Side-chain substitutions in a minibinder against a cupin barrel protein

The target was the Cupin 2 conserved barrel domain protein from Natrialbaceae.

Target sequence: MSDPLIRRRDEIEYETVDAADGLEKGVLVSDDHGAPHFAIRRFVLEPGAEVPKHTNDVEHEQYVLEGEYTVGIGNEEYAVEAGDSLLIPAGTVHWYRNEGDDPGAFICAVPNGDDEIELLE

Starting minibinder sequence: QDYERMSLAEMRREARRQDRVLREKGEGFKEFLRAALIFAERARAMRAEAERAGREEELREAEEFLAELRYYAEVLRAAQKRMRDQAPV

Folding the sequences together gives this model.
Amino acid sequence: MSDPLIRRRDEIEYETVDAADGLEKGVLVSDDHGAPHFAIRRFVLEPGAEVPKHTNDVEHEQYVLEGEYTVGIGNEEYAVEAGDSLLIPAGTVHWYRNEGDDPGAFICAVPNGDDEIELLE
Amino acid sequence: QDYERMSLAEMRREARRQDRVLREKGEGFKEFLRAALIFAERARAMRAEAERAGREEELREAEEFLAELRYYAEVLRAAQKRMRDQAPV
């Protein structure tokens, strides 16, 4: 049973993501904080940011907080802006590019993963 | 690999090999999880049969392997977390 938790805005430590250019990541609440099913993260795409093509084994649900930028999902490109929501299915190639002069930012929810490991116990 | 036909000794050796690959190279997560799940099911069946038959040495060996598999669960959880946390987004 997890305890209630409030993490204040100034407690979130952002770090640069090495695999990308101009991407910063803040973990808001995750399994490190007792969340049992998924994590909520906030990302910042600095002006000129590029996140290269990649996949994840789990899906991503996202909500755009500010700015506007381009997201590649599969073989399509999408312009997104503050207020937009998107789903990137598990295993789908995706990438990001912020060609504007202002930062972009989004919330990303991601499941903790497959619970089959529990069956080994 | 034919995990369903391995002896207990073969299963222990294979699990150790895959554990090493995962820890040292960061590779093979899906295959190790698949192998471990099969090994756990088989080890539990071996434990149950050894217990019914009163075969103490076989029971002890199956229980030891099940304990090893619980340790591998920790390794797999750590790998899964690293894979999730290190993805760009």
């Amino acid at each position: 049973m997890s305890d209630p938790l409030i993490r204040r805005r100034d407690e979130i430590e952002y770090e640069t993501v090495d695999a990308a250019d101009g991407l910063e990541k803040g973990v808001l609440v995750s399994d490190d904080h007792g969340a049992p099913h998924f994590a909520i993260r906030r990302f910042v795409l600095e002006p000129g940011a590029e996140v290269p093509k990649h996949t994840n084994d789990v899906e991503h649900e996202q909500y755009v907080l500010e700015g506007e930028y381009t997201v590649g999902i599969g073989n399509e490109e999408y312009a997104v802006e503050a207020g937009d929501s998107l789903l990137i299915p598990a295993g789908t190639v995706h990438w990001y590019r912020n060609e504007g002069d202002d930062p972009g930012a989004f919330i990303c929810a991601v499941p903790n993963g497959d619970d089959e490991i529990e069956l080994l116990e | 690999q034919d995990y369903e036909r391995m002896s207990l000794a073969e299963m222990r050796r294979e699990a150790r090999r895959q554990d090493r690959v995962l820890r040292e190279k960061g590779e093979g997560f899906k295959e190790f999880l698949r192998a471990a799940l099969i090994f756990a099911e088989r080890a539990r069946a071996m434990r149950a049969e050894a217990e019914r038959a009163g075969r103490e040495e076989e029971l002890r060996e199956a229980e030891e392997f099940l304990a090893e598999l619980r340790y591998y669960a920790e390794v797999l959880r750590a790998a899964q977390k690293r894979m999730r946390d290190q993805a760009p987004v």

All structures and outcomes were computed rather than measured, with each effect judged by comparing how the predicted interfaces scored.

The first design, Pro88→Leu in the binder's C-terminal tail, scored about level with the starting sequence, which remained the current lead. Proline had rested against the target's Ala19 and His54. Leucine kept those partners and also reached Val51 and Pro52, but the wider nonpolar contact brought no evident gain.

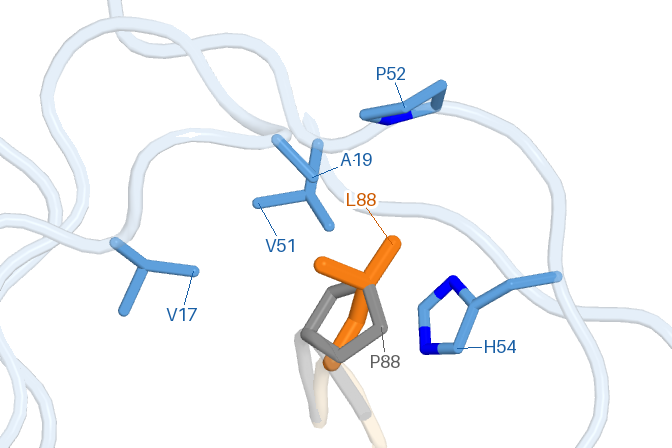
Pro88→Leu near target Ala19, Val51, Pro52 and His54, with the old side chain gray, the new one orange and target residues blue. Dashes in these pictures mark polar contacts in a single prediction; the description keeps to bonds found in a majority of the models.

Gln80→Asn, in the binder's third helix, strengthened the modelled interaction and became the current lead. Glutamine had touched target Gly113 and hydrogen-bonded to the backbone of Asp114. Asparagine, one methylene shorter, bonded to the backbone of Asn112 instead, suggesting that the shorter amide fitted this target loop more comfortably.

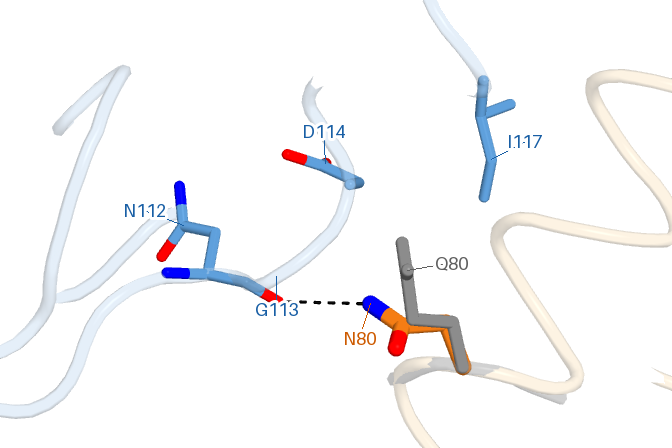
Gln80→Asn beside target Asn112, Gly113 and Asp114.

With Asn80→Ser, the design scored below the current lead. Serine still hydrogen-bonded to the backbone of target Asn112, so that bond alone did not account for asparagine's advantage. Elsewhere, binder Arg84 and Val89 gained contacts while binder Leu33 lost touch with target Glu116, a mixed picture that offered no clear explanation. Asn80 was retained.

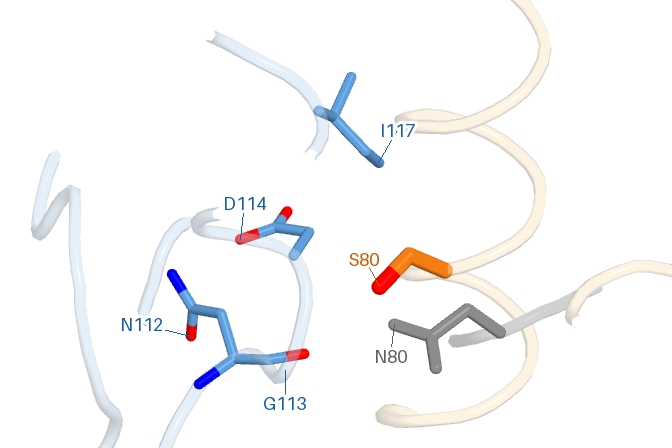
Asn80→Ser with target Asn112, Gly113, Asp114 and Ile117.

Leu33→Asp, in the second helix, made the modelled interaction far weaker and was discarded. Leucine had lain against Glu116 and Ile117 of the target's C-terminal helix, whereas the aspartate variant could not be placed reliably on the target. A carboxylate would probably be poorly tolerated here, facing a nonpolar isoleucine and a glutamate of like charge.

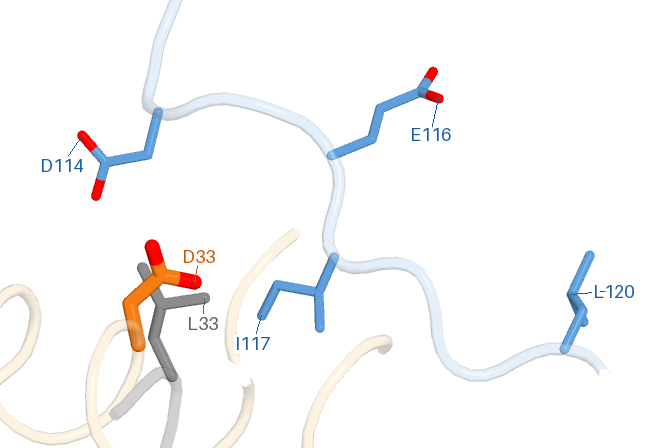
Leu33→Asp near target Glu116, Ile117 and Leu120.

The third-helix substitution Lys81→Ala scored below the current lead. Lysine had formed salt bridges with Asp31 and Asp32 in a target loop, and alanine, short and uncharged, found no lasting partner. Losing the positive charge opposite this acidic patch was the likely cost, and lysine stayed.

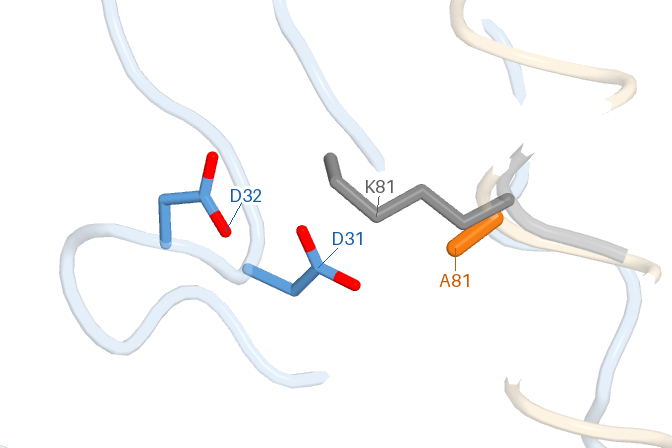
Lys81→Ala opposite target Asp31 and Asp32.

One helical turn further on, Arg84→Ala weakened the modelled interaction greatly. Arginine had joined separate target loops, through a salt bridge to Asp31 and a hydrogen bond to the backbone of Asn112. With alanine, the prediction gave no dependable arrangement of the complex. The long side chain and its guanidinium group may therefore have helped to orient the binder, and Arg84 was kept.

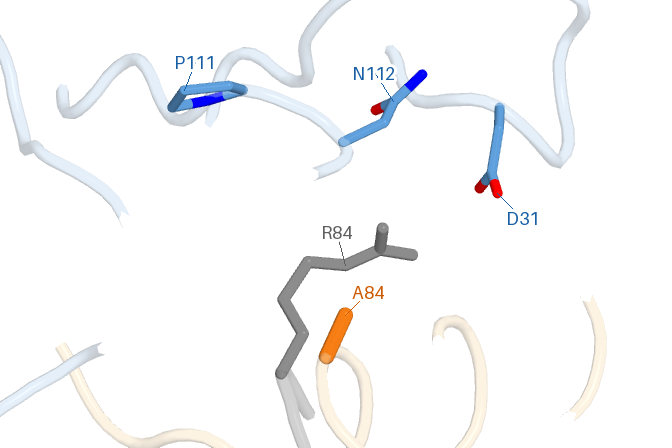
Arg84→Ala with target Asp31, Pro111 and Asn112.

A design carrying Leu37→Phe in the second helix fell below the current lead and was set aside. Leucine had nestled among target Glu116, Leu119 and Leu120, but phenylalanine touched only Leu119. Both side chains are hydrophobic, so the difference probably lay in shape, with the broad, rigid ring fitting this helical surface less well.

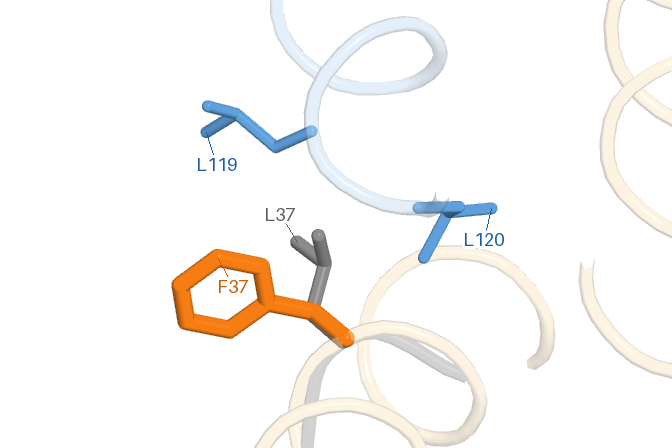
Leu37→Phe near target Leu119 and Leu120, with the old binder superimposed on the new pose.

Arg77→Tyr, in the third helix, left the modelled interaction essentially unchanged. Arginine had made salt bridges to target Asp114 and Glu121 while leaning on Ile117. Tyrosine lay against Asp114 and Ile117 and hydrogen-bonded to Glu121 and the backbone of Glu118, although binder Ala73 lost contact with Glu121. Packing and neutral hydrogen bonds apparently made up for the charge pairing. The current lead kept arginine.

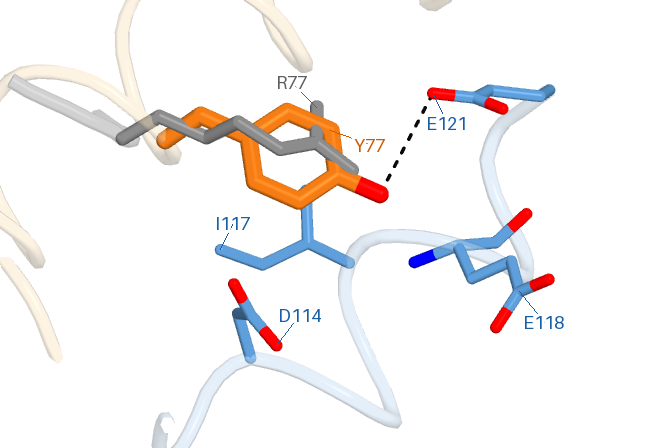
Arg77→Tyr among target Asp114, Ile117, Glu118 and Glu121.

In the tail, Pro88→Phe scored below the current lead and was not adopted. Proline's contact with target His54 gave way to packing against Asn56 and Val58 and a main-chain hydrogen bond to Arg41. Since leucine had been tolerated while staying beside His54, the aromatic ring may have drawn the tail into a less favorable position.

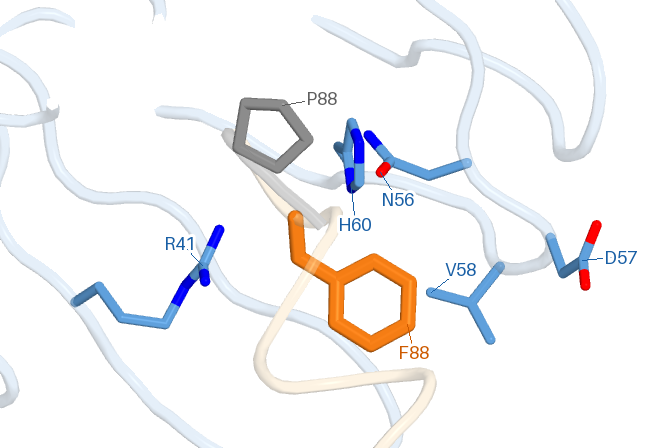
Pro88→Phe near target Arg41, Asn56 and Val58, with the old binder superimposed on the new pose.

Asn80→Met scored on a par with the current lead, which stayed as it was. The hydrogen bond to the backbone of target Asn112 disappeared, and methionine stretched across Gly113, Asp114 and Ile117, while binder Phe29 lost its own contact with Ile117. A flexible nonpolar chain thus seemed able to replace the polar bond with packing, at no net benefit.

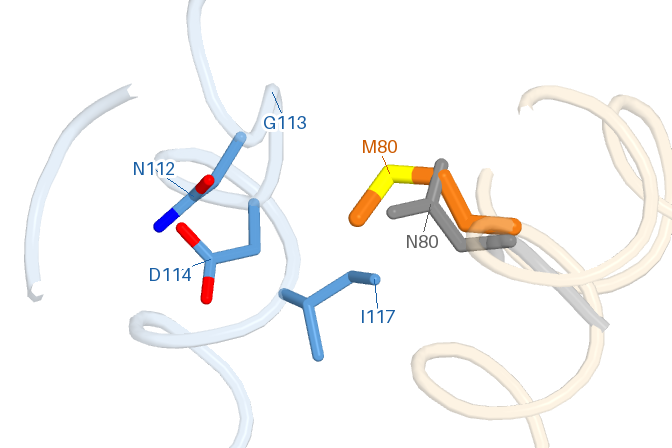
Asn80→Met alongside target Asn112, Gly113, Asp114 and Ile117.

The modelled interaction grew stronger with Arg23→Gln, in the binder's first helix, and this design became the current lead. Neither residue made a persistent contact with the target. The contact changes appeared in the tail, where binder Val89 gained packing on target His54 and main-chain hydrogen bonds to Asn56 and His60 while giving up its bond to His94. The contacts did not reveal how position 23 produced the improvement.

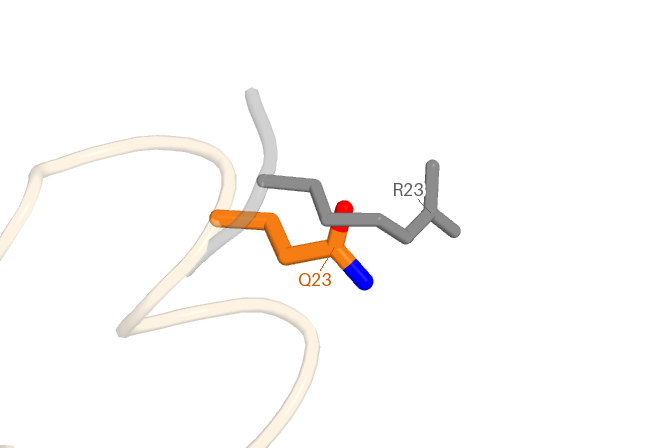
Arg23→Gln, with no target residue near enough to be shown.

Asn80→Tyr gave a weaker modelled interaction, so asparagine remained. Tyrosine preserved the hydrogen bond to the backbone of target Asn112 and added packing on Asn112 and Gly113. Binder Val89, however, returned to target His94 and lost its contacts with His54, Asn56 and His60. The rigid ring may have been harder to accommodate than flexible methionine, though the contacts left the cause uncertain.

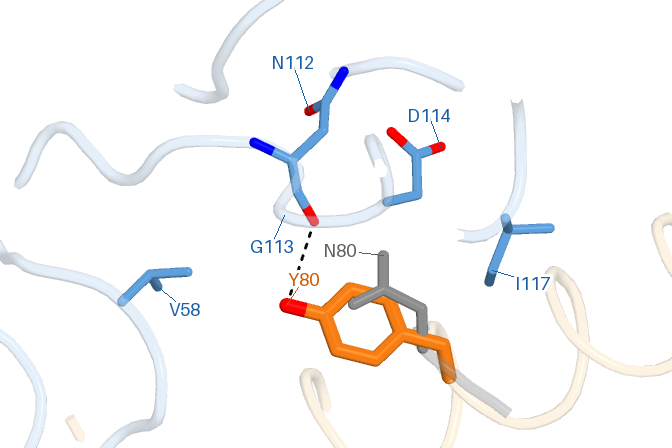
Asn80→Tyr near target Val58, Asn112, Gly113 and Asp114.

The third-helix substitution Ala73→Met scored far below the current lead and was dropped. Alanine had sat against target Leu120 and Glu121, whereas methionine met Ile117 and Leu120. Binder Arg44 also lost its hydrogen bond to the backbone of target Leu119, binder Arg70 parted from target Glu121, and the tail's contacts shifted. The larger side chain probably acted as a wedge where a methyl group had allowed the helices to approach closely.

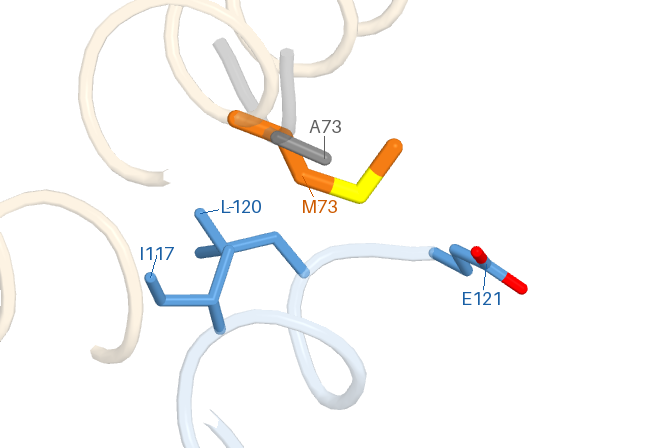
Ala73→Met facing target Ile117, Leu120 and Glu121.

With Leu37→Asn, the modelled interaction became much weaker, and leucine was retained. Asparagine hydrogen-bonded to the backbone of target Glu116 and still touched Leu120, but leucine's packing on Glu116 and Leu119 was gone. Binder Val89 again exchanged target His54, Asn56 and His60 for His94. Taken with the phenylalanine result, this suggested that position 37 needed both nonpolar character and a suitable shape.

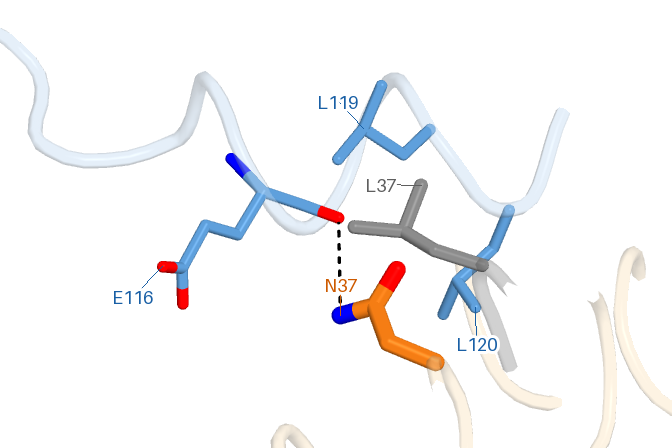
Leu37→Asn beside target Glu116, Leu119 and Leu120.

Lys81→Arg scored below the current lead and was not carried forward. Arginine reproduced lysine's salt bridges to target Asp31 and Asp32, so the local contacts did not explain the decline. Elsewhere, binder Glu74 came close to the like-charged target Glu121, and binder Val89 lost its packing on target His54. Either change might have contributed, and conserving the charge was evidently not enough.

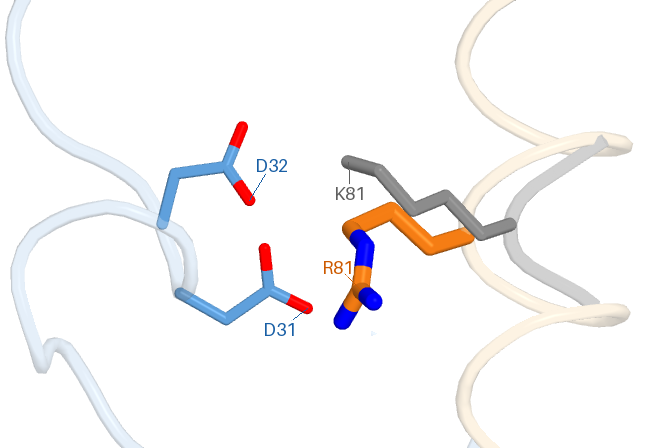
Lys81→Arg opposite target Asp31 and Asp32.

At the binder's C-terminus, Val89→Pro strengthened the modelled interaction and was taken into the current lead. Valine had packed against target Phe43, His54, Tyr96 and Phe106, with main-chain hydrogen bonds to His54, Asn56 and His60. Proline sat against Leu23, Phe43, Tyr96 and Phe106 on the barrel's strands, with main-chain bonds to His54, His94 and Tyr96. Binder Arg84 gained packing on target Asn112, and the backbones of binder Asp85 and Pro88 bonded to target Lys25 and Asn56, respectively. The ring plausibly stiffened the tail while supplying nonpolar surface to this largely aromatic pocket.

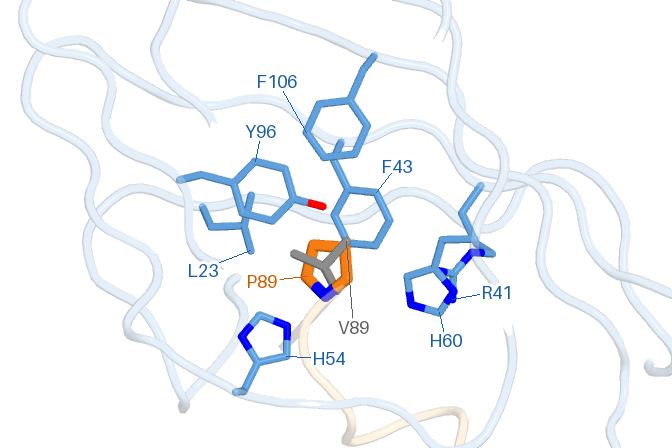
Val89→Pro among target Leu23, Phe43, His54, Tyr96 and Phe106.

Pro88→Leu, now made next to Pro89, produced no appreciable change in the modelled interaction. Leucine kept proline's packing on target Ala19 and His54 and its main-chain bond to Asn56. It added Val51 and Pro52 but lacked the main-chain bond to His54. As before, the extra surface gave no net advantage, and Pro88 stayed.

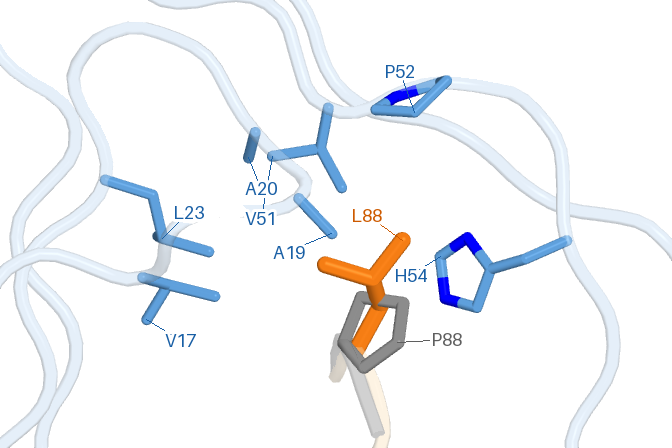
Pro88→Leu near target Ala19, Leu23, Val51, Pro52 and His54.

The design with Pro89→Gln scored far below the current lead. Glutamine maintained the main-chain bonds to target His54, His94 and Tyr96, still touched Phe43, and both packed against and hydrogen-bonded to Arg41. It lost the packing on Leu23, Tyr96 and Phe106, however, and binder Pro88 left target Ala19. A new polar bond apparently could not repay the loss of a compact nonpolar group from the pocket.

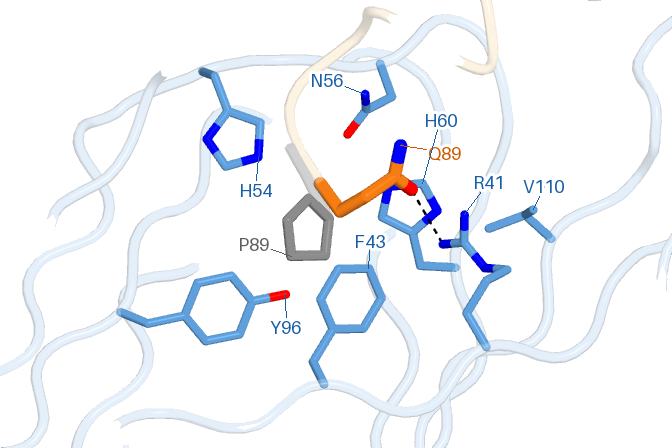
Pro89→Gln with target Arg41, Phe43, His54 and Tyr96.

The best design overall carried Arg23→Gln/Gln80→Asn/Val89→Pro. It scored far above the starting sequence, and its interface was predicted with confidence.

Final minibinder sequence: QDYERMSLAEMRREARRQDRVLQEKGEGFKEFLRAALIFAERARAMRAEAERAGREEELREAEEFLAELRYYAEVLRAANKRMRDQAPP

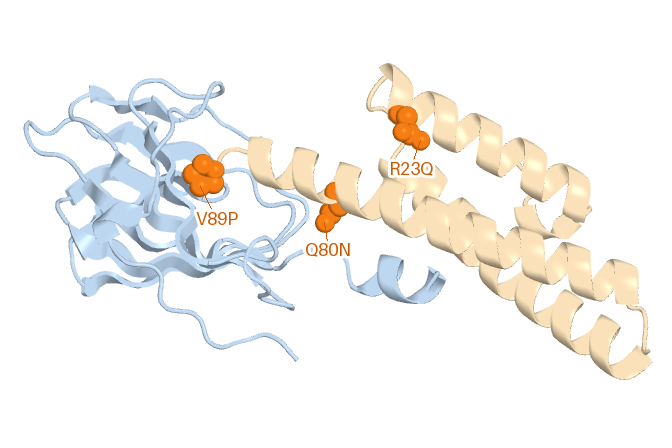
The whole final complex, with the target pale blue, the binder pale orange and the side chains that differ from the start shown as orange spheres.

Against the target's C-terminal helix, the predictions favored a closely fitting nonpolar face. Binder Leu33 and Leu37 and the small Ala73 were central to it, accompanied by Phe29, Ala36 and Leu76, which were never varied. An acid at 33, a polar amide or aromatic ring at 37, and added bulk at 73 were all disfavored. At nearby position 77, arginine and tyrosine served about equally.

Along the target's loops, the predictions favored binder Lys81 facing Asp31 and Asp32, and binder Arg84 linking Asp31 to Asn112. Trimming either to alanine was costly, especially at 84, and even arginine fell short at 81. Position 80 did best with asparagine or methionine, and less well with glutamine, serine or tyrosine. Away from the interface, glutamine was preferred to arginine at binder position 23, for reasons that remained unclear.

At the barrel, the predictions favored a tail with proline or leucine at 88, avoiding phenylalanine, and a compact nonpolar residue at 89, avoiding a long polar one. Proline did best there, lying against target Leu23, Phe43, Tyr96 and Phe106 while its main chain supplied the hydrogen bonds.